A nanobody against the RelE/StbE mRNA interferase

The starting design is a nanobody of 117 residues, set against the helices and an adjoining strand of the mRNA interferase RelE/StbE from Pasteurellaceae. All structures and binding outcomes described here come from computation, and none has been measured. Residues are numbered sequentially along each chain, without an antibody numbering scheme.

Target: MTYSLVLSSTFTKMFKRIDIRQGERILAFLLDNIDGCEDPRAHGKQLKGELRDKWSYRIGDYRVLASIDDGVVTVTATEVDHRKQVYKRR

Starting nanobody: QVQLQESGGGLVQAGGSLRLSCAASGSIFRKIIFGWYRQAPGKQRELVAVIVKSLTNEADSVKGRFTISRDNAKNTVYLQMDSLRPEDTAVYYCNAITGGGNARRYWGQGTQVTVSS

Modelled complex:
Amino acid sequence: MTYSLVLSSTFTKMFKRIDIRQGERILAFLLDNIDGCEDPRAHGKQLKGELRDKWSYRIGDYRVLASIDDGVVTVTATEVDHRKQVYKRR
Amino acid sequence: QVQLQESGGGLVQAGGSLRLSCAASGSIFRKIIFGWYRQAPGKQRELVAVIVKSLTNEADSVKGRFTISRDNAKNTVYLQMDSLRPEDTAVYYCNAITGGGNARRYWGQGTQVTVSS
């Protein structure tokens, strides 16, 4: 059983504001470690509190927030930003 | 292994348009990030566009003028270049990054784009 990566519209909008070279690094991470993986939780950390249904992946100074749906075997990347800004939205 | 072959370069007047193609062959997995880089004489190679699945982005210097796209049936990636300027003159390289736990980067031979005023 392997998970499919889906990129949300919110992620896509936020991604376009990121430096394109850093964006390439982020996409390479998601492609190499998340899309088609058997255990998307092994690559990230579960968030706490009200966001405990969300997971975070770190790529350099950036974080990708994601939801993992085991029913449809999908990881949805929902947000990406510089680590300070992502944590501000808690 | 991925092989990449660019085509579509040439001489075009400023304000004109050109469409580059990058044919991909070899061990093509569905997990490939494609990109276009360019290198002008005496300058460092710079990333101008990237595509993975349906997500695309273009560098700020070309945003609104260049558009990356792909045709999965033909394993071909395109760079549509509109409103060309003399500063867009460069050798354009197609690039692929494969995944699967052994990320690797592949380059094409490049195609020359020359924009005259």

From CDR2, the nanobody's Leu55 lies among the target's Leu7, Phe11, Thr12, Phe15 and Leu27. Ile33 of CDR1 rests on target Leu27, Ala28 and Leu31, while the CDR3 backbone hydrogen-bonds to target Asp32. The binder's Tyr37 and Arg105 meet target Glu24 through a hydrogen bond and a salt bridge, respectively. Each variant is made from, and compared with, the best design so far, called the parent sequence. All replacements are in the binder.

The first variant combines K31R in CDR1 with V50S in CDR2. Binder Lys31 lies against target Leu31 and Asp35, and Val50 against target Ile20. Carrying both, the binder is predicted to form a far weaker interaction than the parent sequence does. No reliable placement emerges, and the pair is dropped. Serine may cover Ile20 poorly, but its effect cannot be separated from the arginine's.

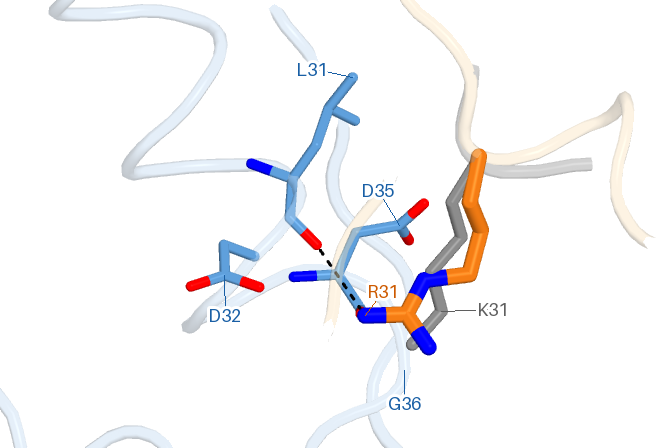
K31R near target Leu31, Asp32 and Asp35, with the old side chain gray, the new one orange and target residues blue. The close-ups each come from a single predicted structure, whose polar contacts are dashed; the text follows the consensus of the predictions, so the two can differ.

I32V, E58Y and G99I alter one residue in each CDR, residues that only graze target Leu31, Ile20 and Asp32, respectively. This variant, set against the parent sequence, is a far weaker binder in the model and is discarded. Its position on the target is uncertain, and the faint original contacts do not explain the loss.

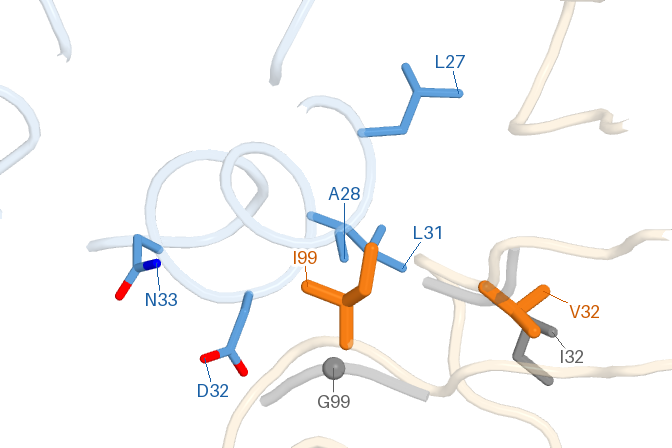
G99I and I32V near target Leu31 and Asp32, with the variant superimposed on the parent complex.

I33F, L55F and A103Y all introduce aromatic rings. Binder Ile33 and Leu55 occupy the hydrophobic surface on either side of target Leu27, while Ala103 in CDR3 brushes target Asp32. The prediction marks this as probably a much worse binder, with no dependable fit, and the parent sequence stays. Crowding is plausible, though no single ring can be blamed.

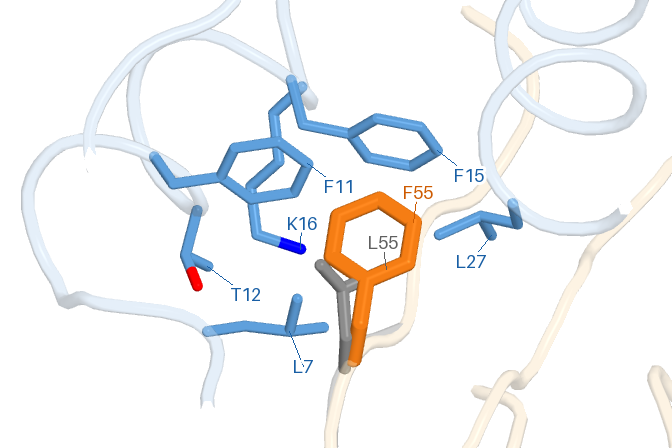
L55F among target Leu7, Phe11, Phe15 and Leu27, with the variant overlaid on the parent complex.

L55Y comes with T56I and G99R. Besides the leucine beside target Phe11 and Phe15, these replace Thr56, whose backbone bonds to target Lys16, and the glycine near target Asp32. With these replacements, the modelled interaction is far weaker than that of the parent sequence, which is retained. The binder finds no convincing position; added bulk at any of these sites might be responsible.

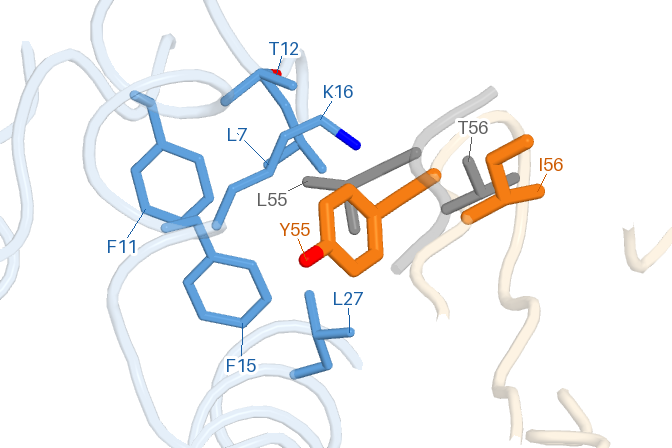
L55Y and T56I beside target Phe11, Phe15 and Lys16.

K53N, L55I and A59I all fall in CDR2. Binder Lys53 hydrogen-bonds to the backbone of target Leu5, Leu55 sits in its hydrophobic pocket, and Ala59 touches target Ile20. Against the parent sequence, the variant is a weaker predicted binder and is set aside. Its placement is unresolved, so a shortened reach toward Leu5 and a poor fit of the isoleucines both remain possible causes.

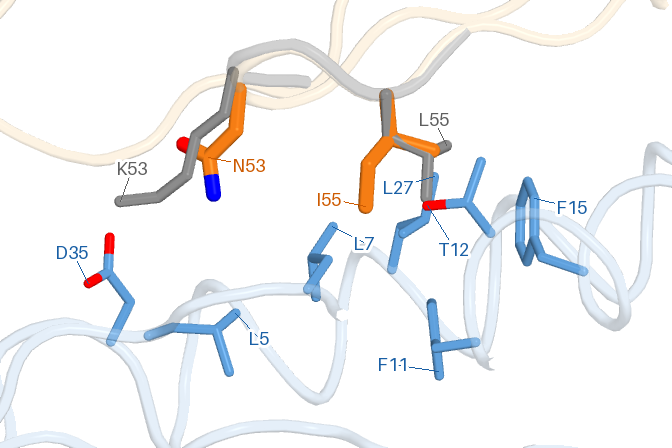
L55I and K53N near target Leu5, Leu7 and Phe15, with the variant superimposed on the parent complex.

S54D in CDR2 accompanies T98V and A103I in CDR3. Ser54 and Thr98 have no lasting contact with the target, and Ala103 only just reaches target Asp32. By computation this is probably a far better binder, and it becomes the parent sequence. Binder Asp54 and Val98 still make no regular contact, but Ile103 rests on target Ala28 and Asp32. Extra cover for that helix is an attractive explanation, although the gain belongs to the three replacements together.

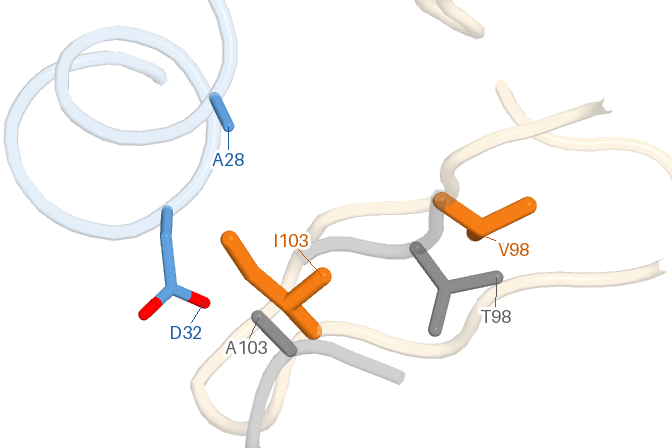
A103I and T98V with target Ala28 and Asp32.

N102G removes the side chain of a CDR3 residue whose backbone hydrogen-bonds to target Asp32. Carrying N102G, the binder is expected to interact more strongly than the parent sequence, and the replacement is kept. The backbone bond survives, so the contacts alone do not account for the gain. Glycine tolerates unusual backbone angles and may let the loop make this bond with less strain.

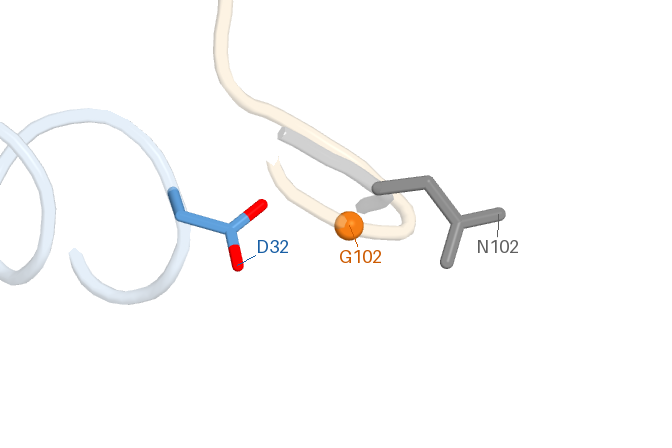
N102G beside target Asp32.

L55A trims the leucine that touches target Leu7, Phe11, Thr12, Phe15 and Leu27 to a methyl group. The L55A variant is computed to be a far weaker binder than the parent sequence and goes no further. Of those partners, alanine reaches only Phe15. Elsewhere, binder Lys31 loses a bond to the backbone of target Leu5, while binder Lys53 gains a salt bridge to target Asp35. That bridge seemingly cannot make up for a largely emptied pocket.

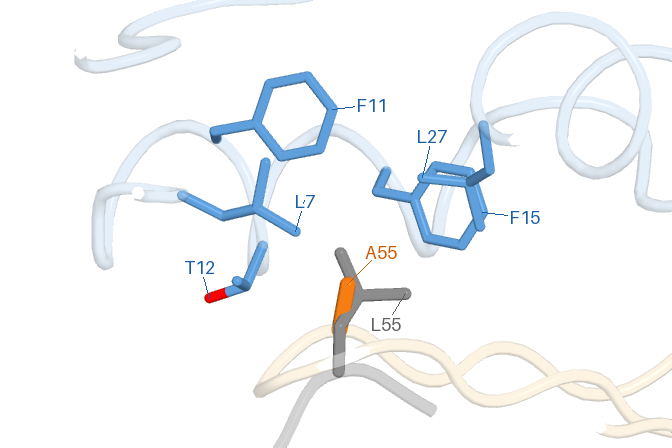
L55A among target Leu7, Phe11, Thr12, Phe15 and Leu27.

L55R, A59P and G100Y replace the same leucine, the alanine against target Ile20, and a glycine whose backbone bonds to target Asp32. The model rates the combination as probably a much worse binder, and it is rejected. No trustworthy arrangement is found. A charge in the pocket, a rigid proline or a bulky ring in CDR3 could each interfere.

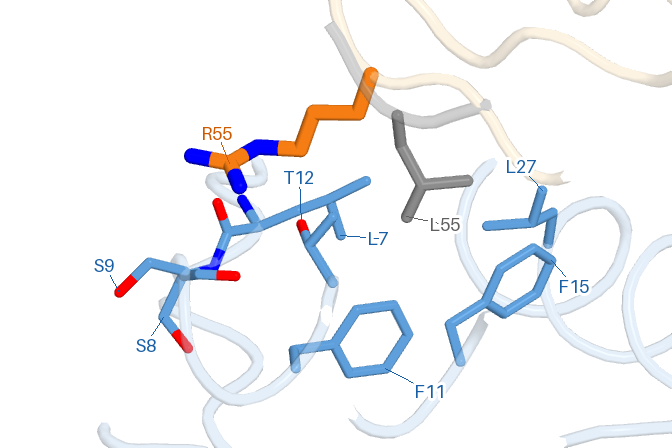
L55R near target Leu7, Phe11 and Phe15, with the variant overlaid on the parent complex.

G99D puts a carboxylate in CDR3, where glycine lightly touches target Leu31 and Asp32. With G99D, the predicted interaction is far weaker than that of the parent sequence, so glycine stays. The aspartate presses against both residues, bringing like charges together, and binder Gly100 loses its backbone bond to target Asp32. Repulsion probably unsettles the loop, despite new bonds from binder Lys31 and Lys53 to target Asp35.

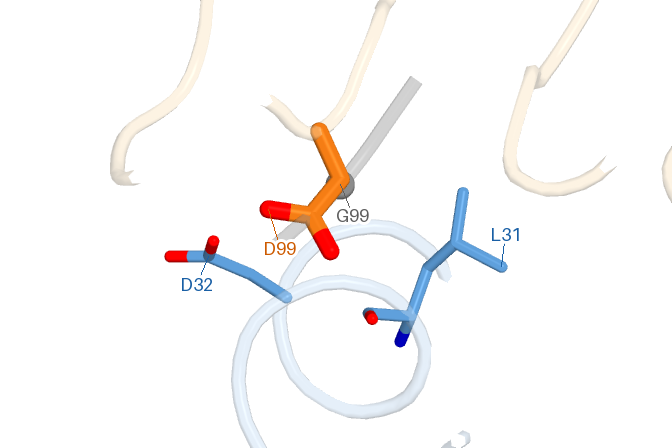
G99D next to target Leu31 and Asp32.

L55V shortens the pocket leucine, and E58Y replaces a glutamate that skims target Ile20. Compared with the parent sequence, this variant is a weaker binder in the model and is not kept. Valine still touches target Leu7, Thr12 and Phe15 but misses Phe11 and Leu27, while tyrosine makes as little contact as glutamate did. Incomplete filling of the pocket would agree with the alanine result, though the tyrosine may contribute.

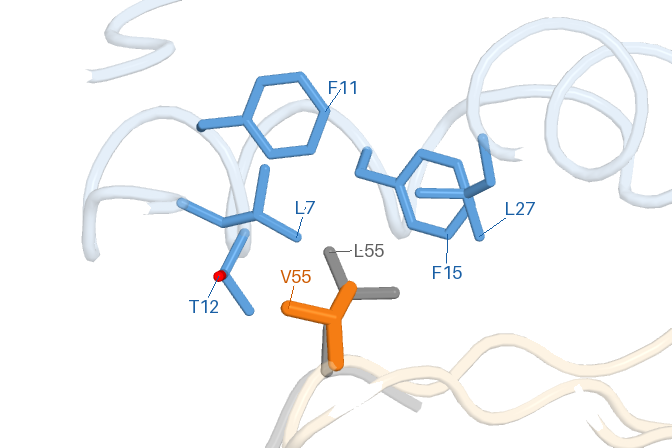
L55V with target Leu7, Phe11, Thr12, Phe15 and Leu27.

V52L and K53R lengthen neighboring CDR2 side chains. Val52 rests on target Leu27, while Lys53, in the current parent sequence, has no persistent partner. The pair is predicted to give a probably better binder, and both replacements are carried forward. Binder Leu52 spans target Leu7 and Leu27. Arg53 forms a salt bridge with target Asp35 and bonds to the backbone of target Leu5, which binder Lys31 releases. Wider hydrophobic cover and a guanidinium able to serve separate acceptors may both help; neither is tested alone.

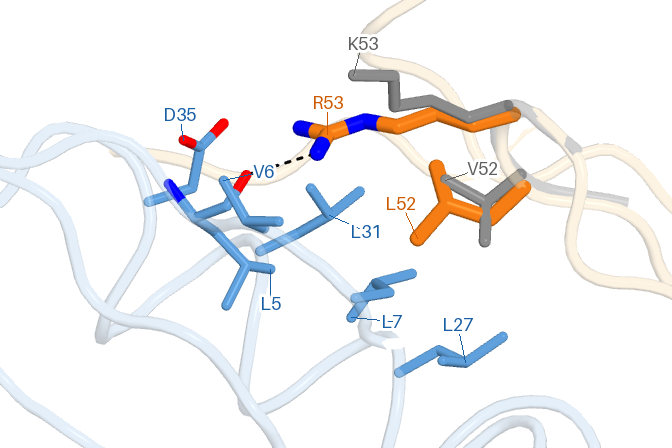
V52L and K53R near target Leu5, Leu7, Leu27 and Asp35.

L55N places a polar amide of similar size where leucine meets target Phe11, Phe15 and their neighbors. Carrying L55N, the binder forms a modelled interaction that roughly matches that of the parent sequence, which remains in place. The nanobody shifts, however: asparagine touches target Val6 and hydrogen-bonds to the backbone of target Leu7, while binder Tyr37 trades its bond to target Glu24 for contact with Ile20. The tie seems to reflect a different way of sitting, so it says little about polar groups inside the pocket.

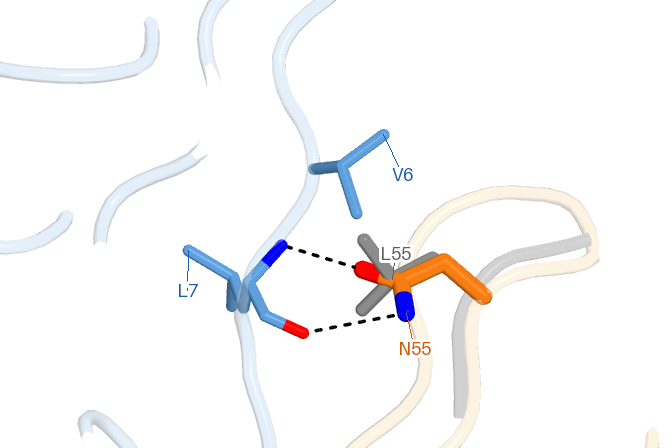
L55N beside target Val6 and Leu7, with the parent binder superimposed on the new arrangement.

L55R now appears alone, again replacing the leucine that reaches target Phe11, Phe15 and Leu27. Set against the parent sequence, it is a weaker predicted binder, and leucine is retained. Arginine lies along target Leu7 and Thr12, hydrogen-bonding to the backbone of the former and to the latter, but leaves the phenylalanines and Leu27. Binder Leu52 also loses target Leu7. Polar bonds at the rim apparently repay only part of the lost packing.

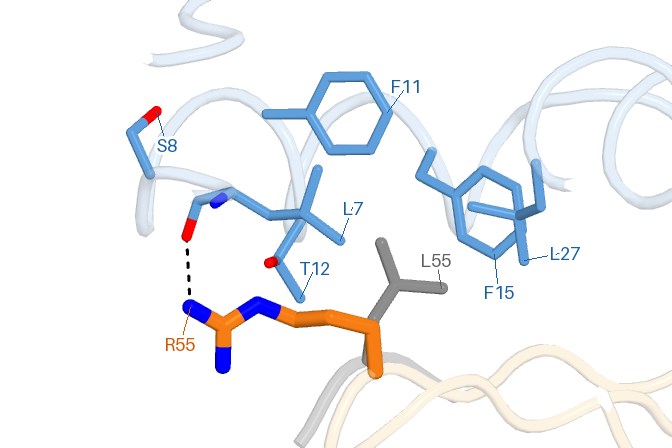
L55R with target Leu7, Phe11, Thr12 and Phe15.

I32P, G99R and G102S come together. Binder Ile32 grazes target Leu31, Gly99 grazes target Leu31 and Asp32, and Gly102 bonds to that aspartate through its backbone. In the prediction this is probably a neutral change, and it is not adopted. Arg99 lies on target Leu31 and bonds to the backbone of target Asp35, but Pro32 and Ser102 make no stable contact and binder Gly100 loses its bond to target Asp32. Gains and losses may cancel, and position 99 can evidently accept a large side chain in this setting.

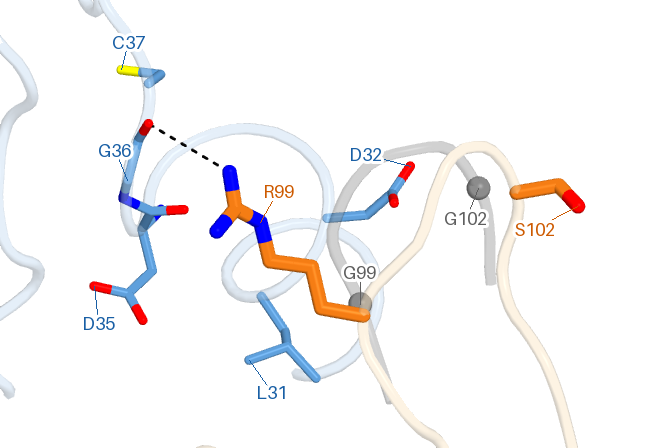
G99R and G102S near target Leu31, Asp32 and Asp35.

I97K and I103K add positive charge to CDR3, where Ile97 lies against target Glu24 and Ile103 against target Ala28 and Asp32. The computed interaction is about as strong as that of the parent sequence, which stands. Lys97 forms a salt bridge with target Asp32, but Lys103 finds no regular partner, and the bonds from binder Tyr37 to target Glu24 and from binder Gly102 to target Asp32 disappear. The new bridge may simply offset these losses.

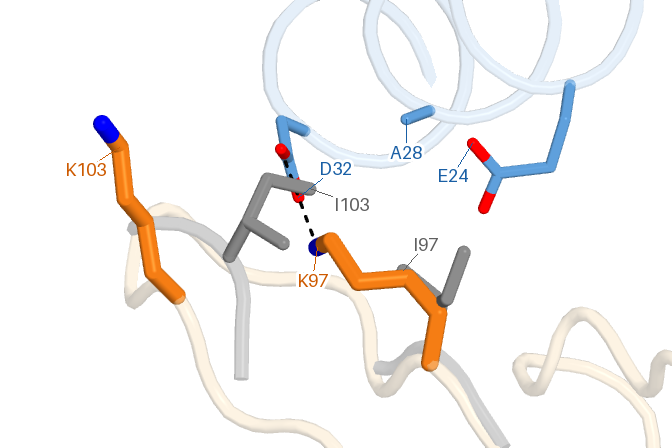
I97K and I103K with target Glu24, Ala28 and Asp32.

I32L moves the branch of a CDR1 side chain that only brushes target Leu31. The I32L variant is an essentially equivalent binder in the model, and the parent sequence is unchanged. The leucine makes no consistent contact, and binder Leu52 loses touch with target Leu7. This peripheral position probably contributes little directly.

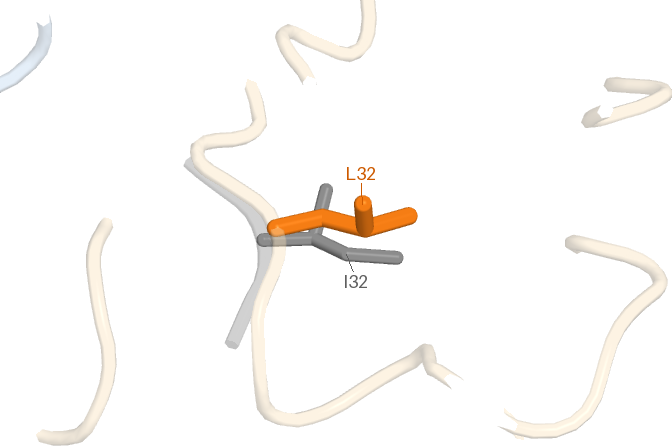
I32L, with no target residue close enough to be drawn.

T56S removes a methyl group from a CDR2 threonine that now hydrogen-bonds to target Lys16 through both backbone and side chain. The predicted effect is probably neutral, and threonine stays. Serine keeps only the backbone bond, while binder Asn57 gains one to the backbone of target Lys16, which may compensate.

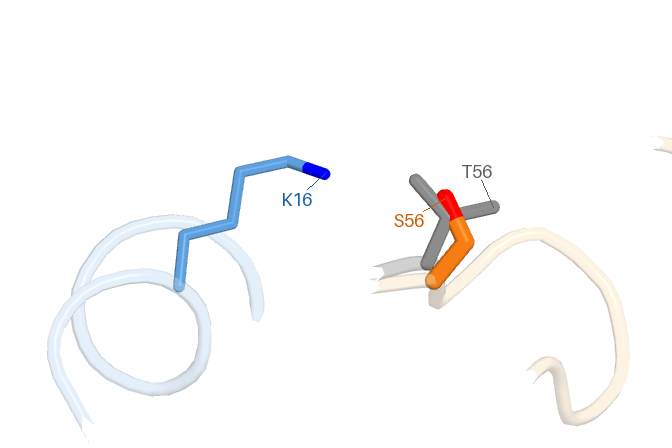
T56S beside target Lys16.

The best design overall carries V52L, K53R, S54D, T98V, N102G and A103I. It is predicted to bind far better than the starting nanobody, and its interface is modelled with confidence.

Final nanobody: QVQLQESGGGLVQAGGSLRLSCAASGSIFRKIIFGWYRQAPGKQRELVAVILRDLTNEADSVKGRFTISRDNAKNTVYLQMDSLRPEDTAVYYCNAIVGGGGIRRYWGQGTQVTVSS

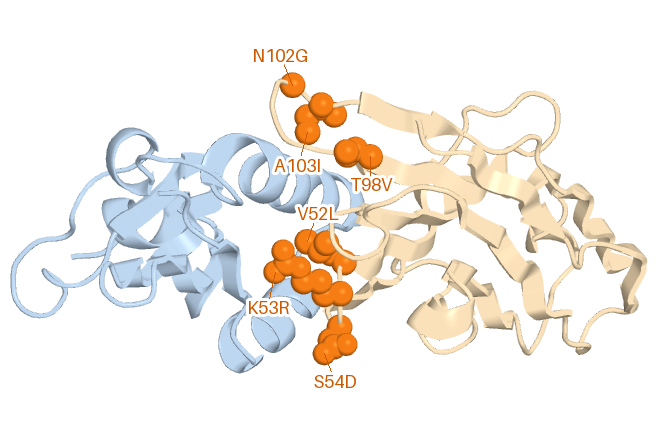
The final complex, with the target pale blue, the binder pale orange and side chains that differ from the start as orange spheres.

On this target, the predictions favor a hydrophobic center with polar anchors around it. Leucine at binder position 55 fills the pocket formed by target Leu7, Phe11, Thr12, Phe15 and Leu27, flanked by binder Leu52 and Ile33. Alanine or arginine there lowers predicted binding, every combination with an aromatic or beta-branched residue there also fares worse, and asparagine draws level only with a shifted binder. At the edges, the favored design uses Arg53 to reach target Asp35 and the Leu5 backbone, Thr56 and Asn57 to hold the region around target Lys16, and Tyr37 and Arg105 to meet target Glu24, although their separate contributions are not established.

In CDR3, the predictions favor glycine at 102, which joins binder Gly100 in offering backbone hydrogen bonds to target Asp32. Ile103 covers target Ala28, but arrives with Asp54 and Val98 and can be exchanged for lysine alongside I97K without predicted loss. Positive charge near this acidic stretch can be tolerated without net gain, whereas a negative charge at binder position 99, next to target Asp32, is one to avoid.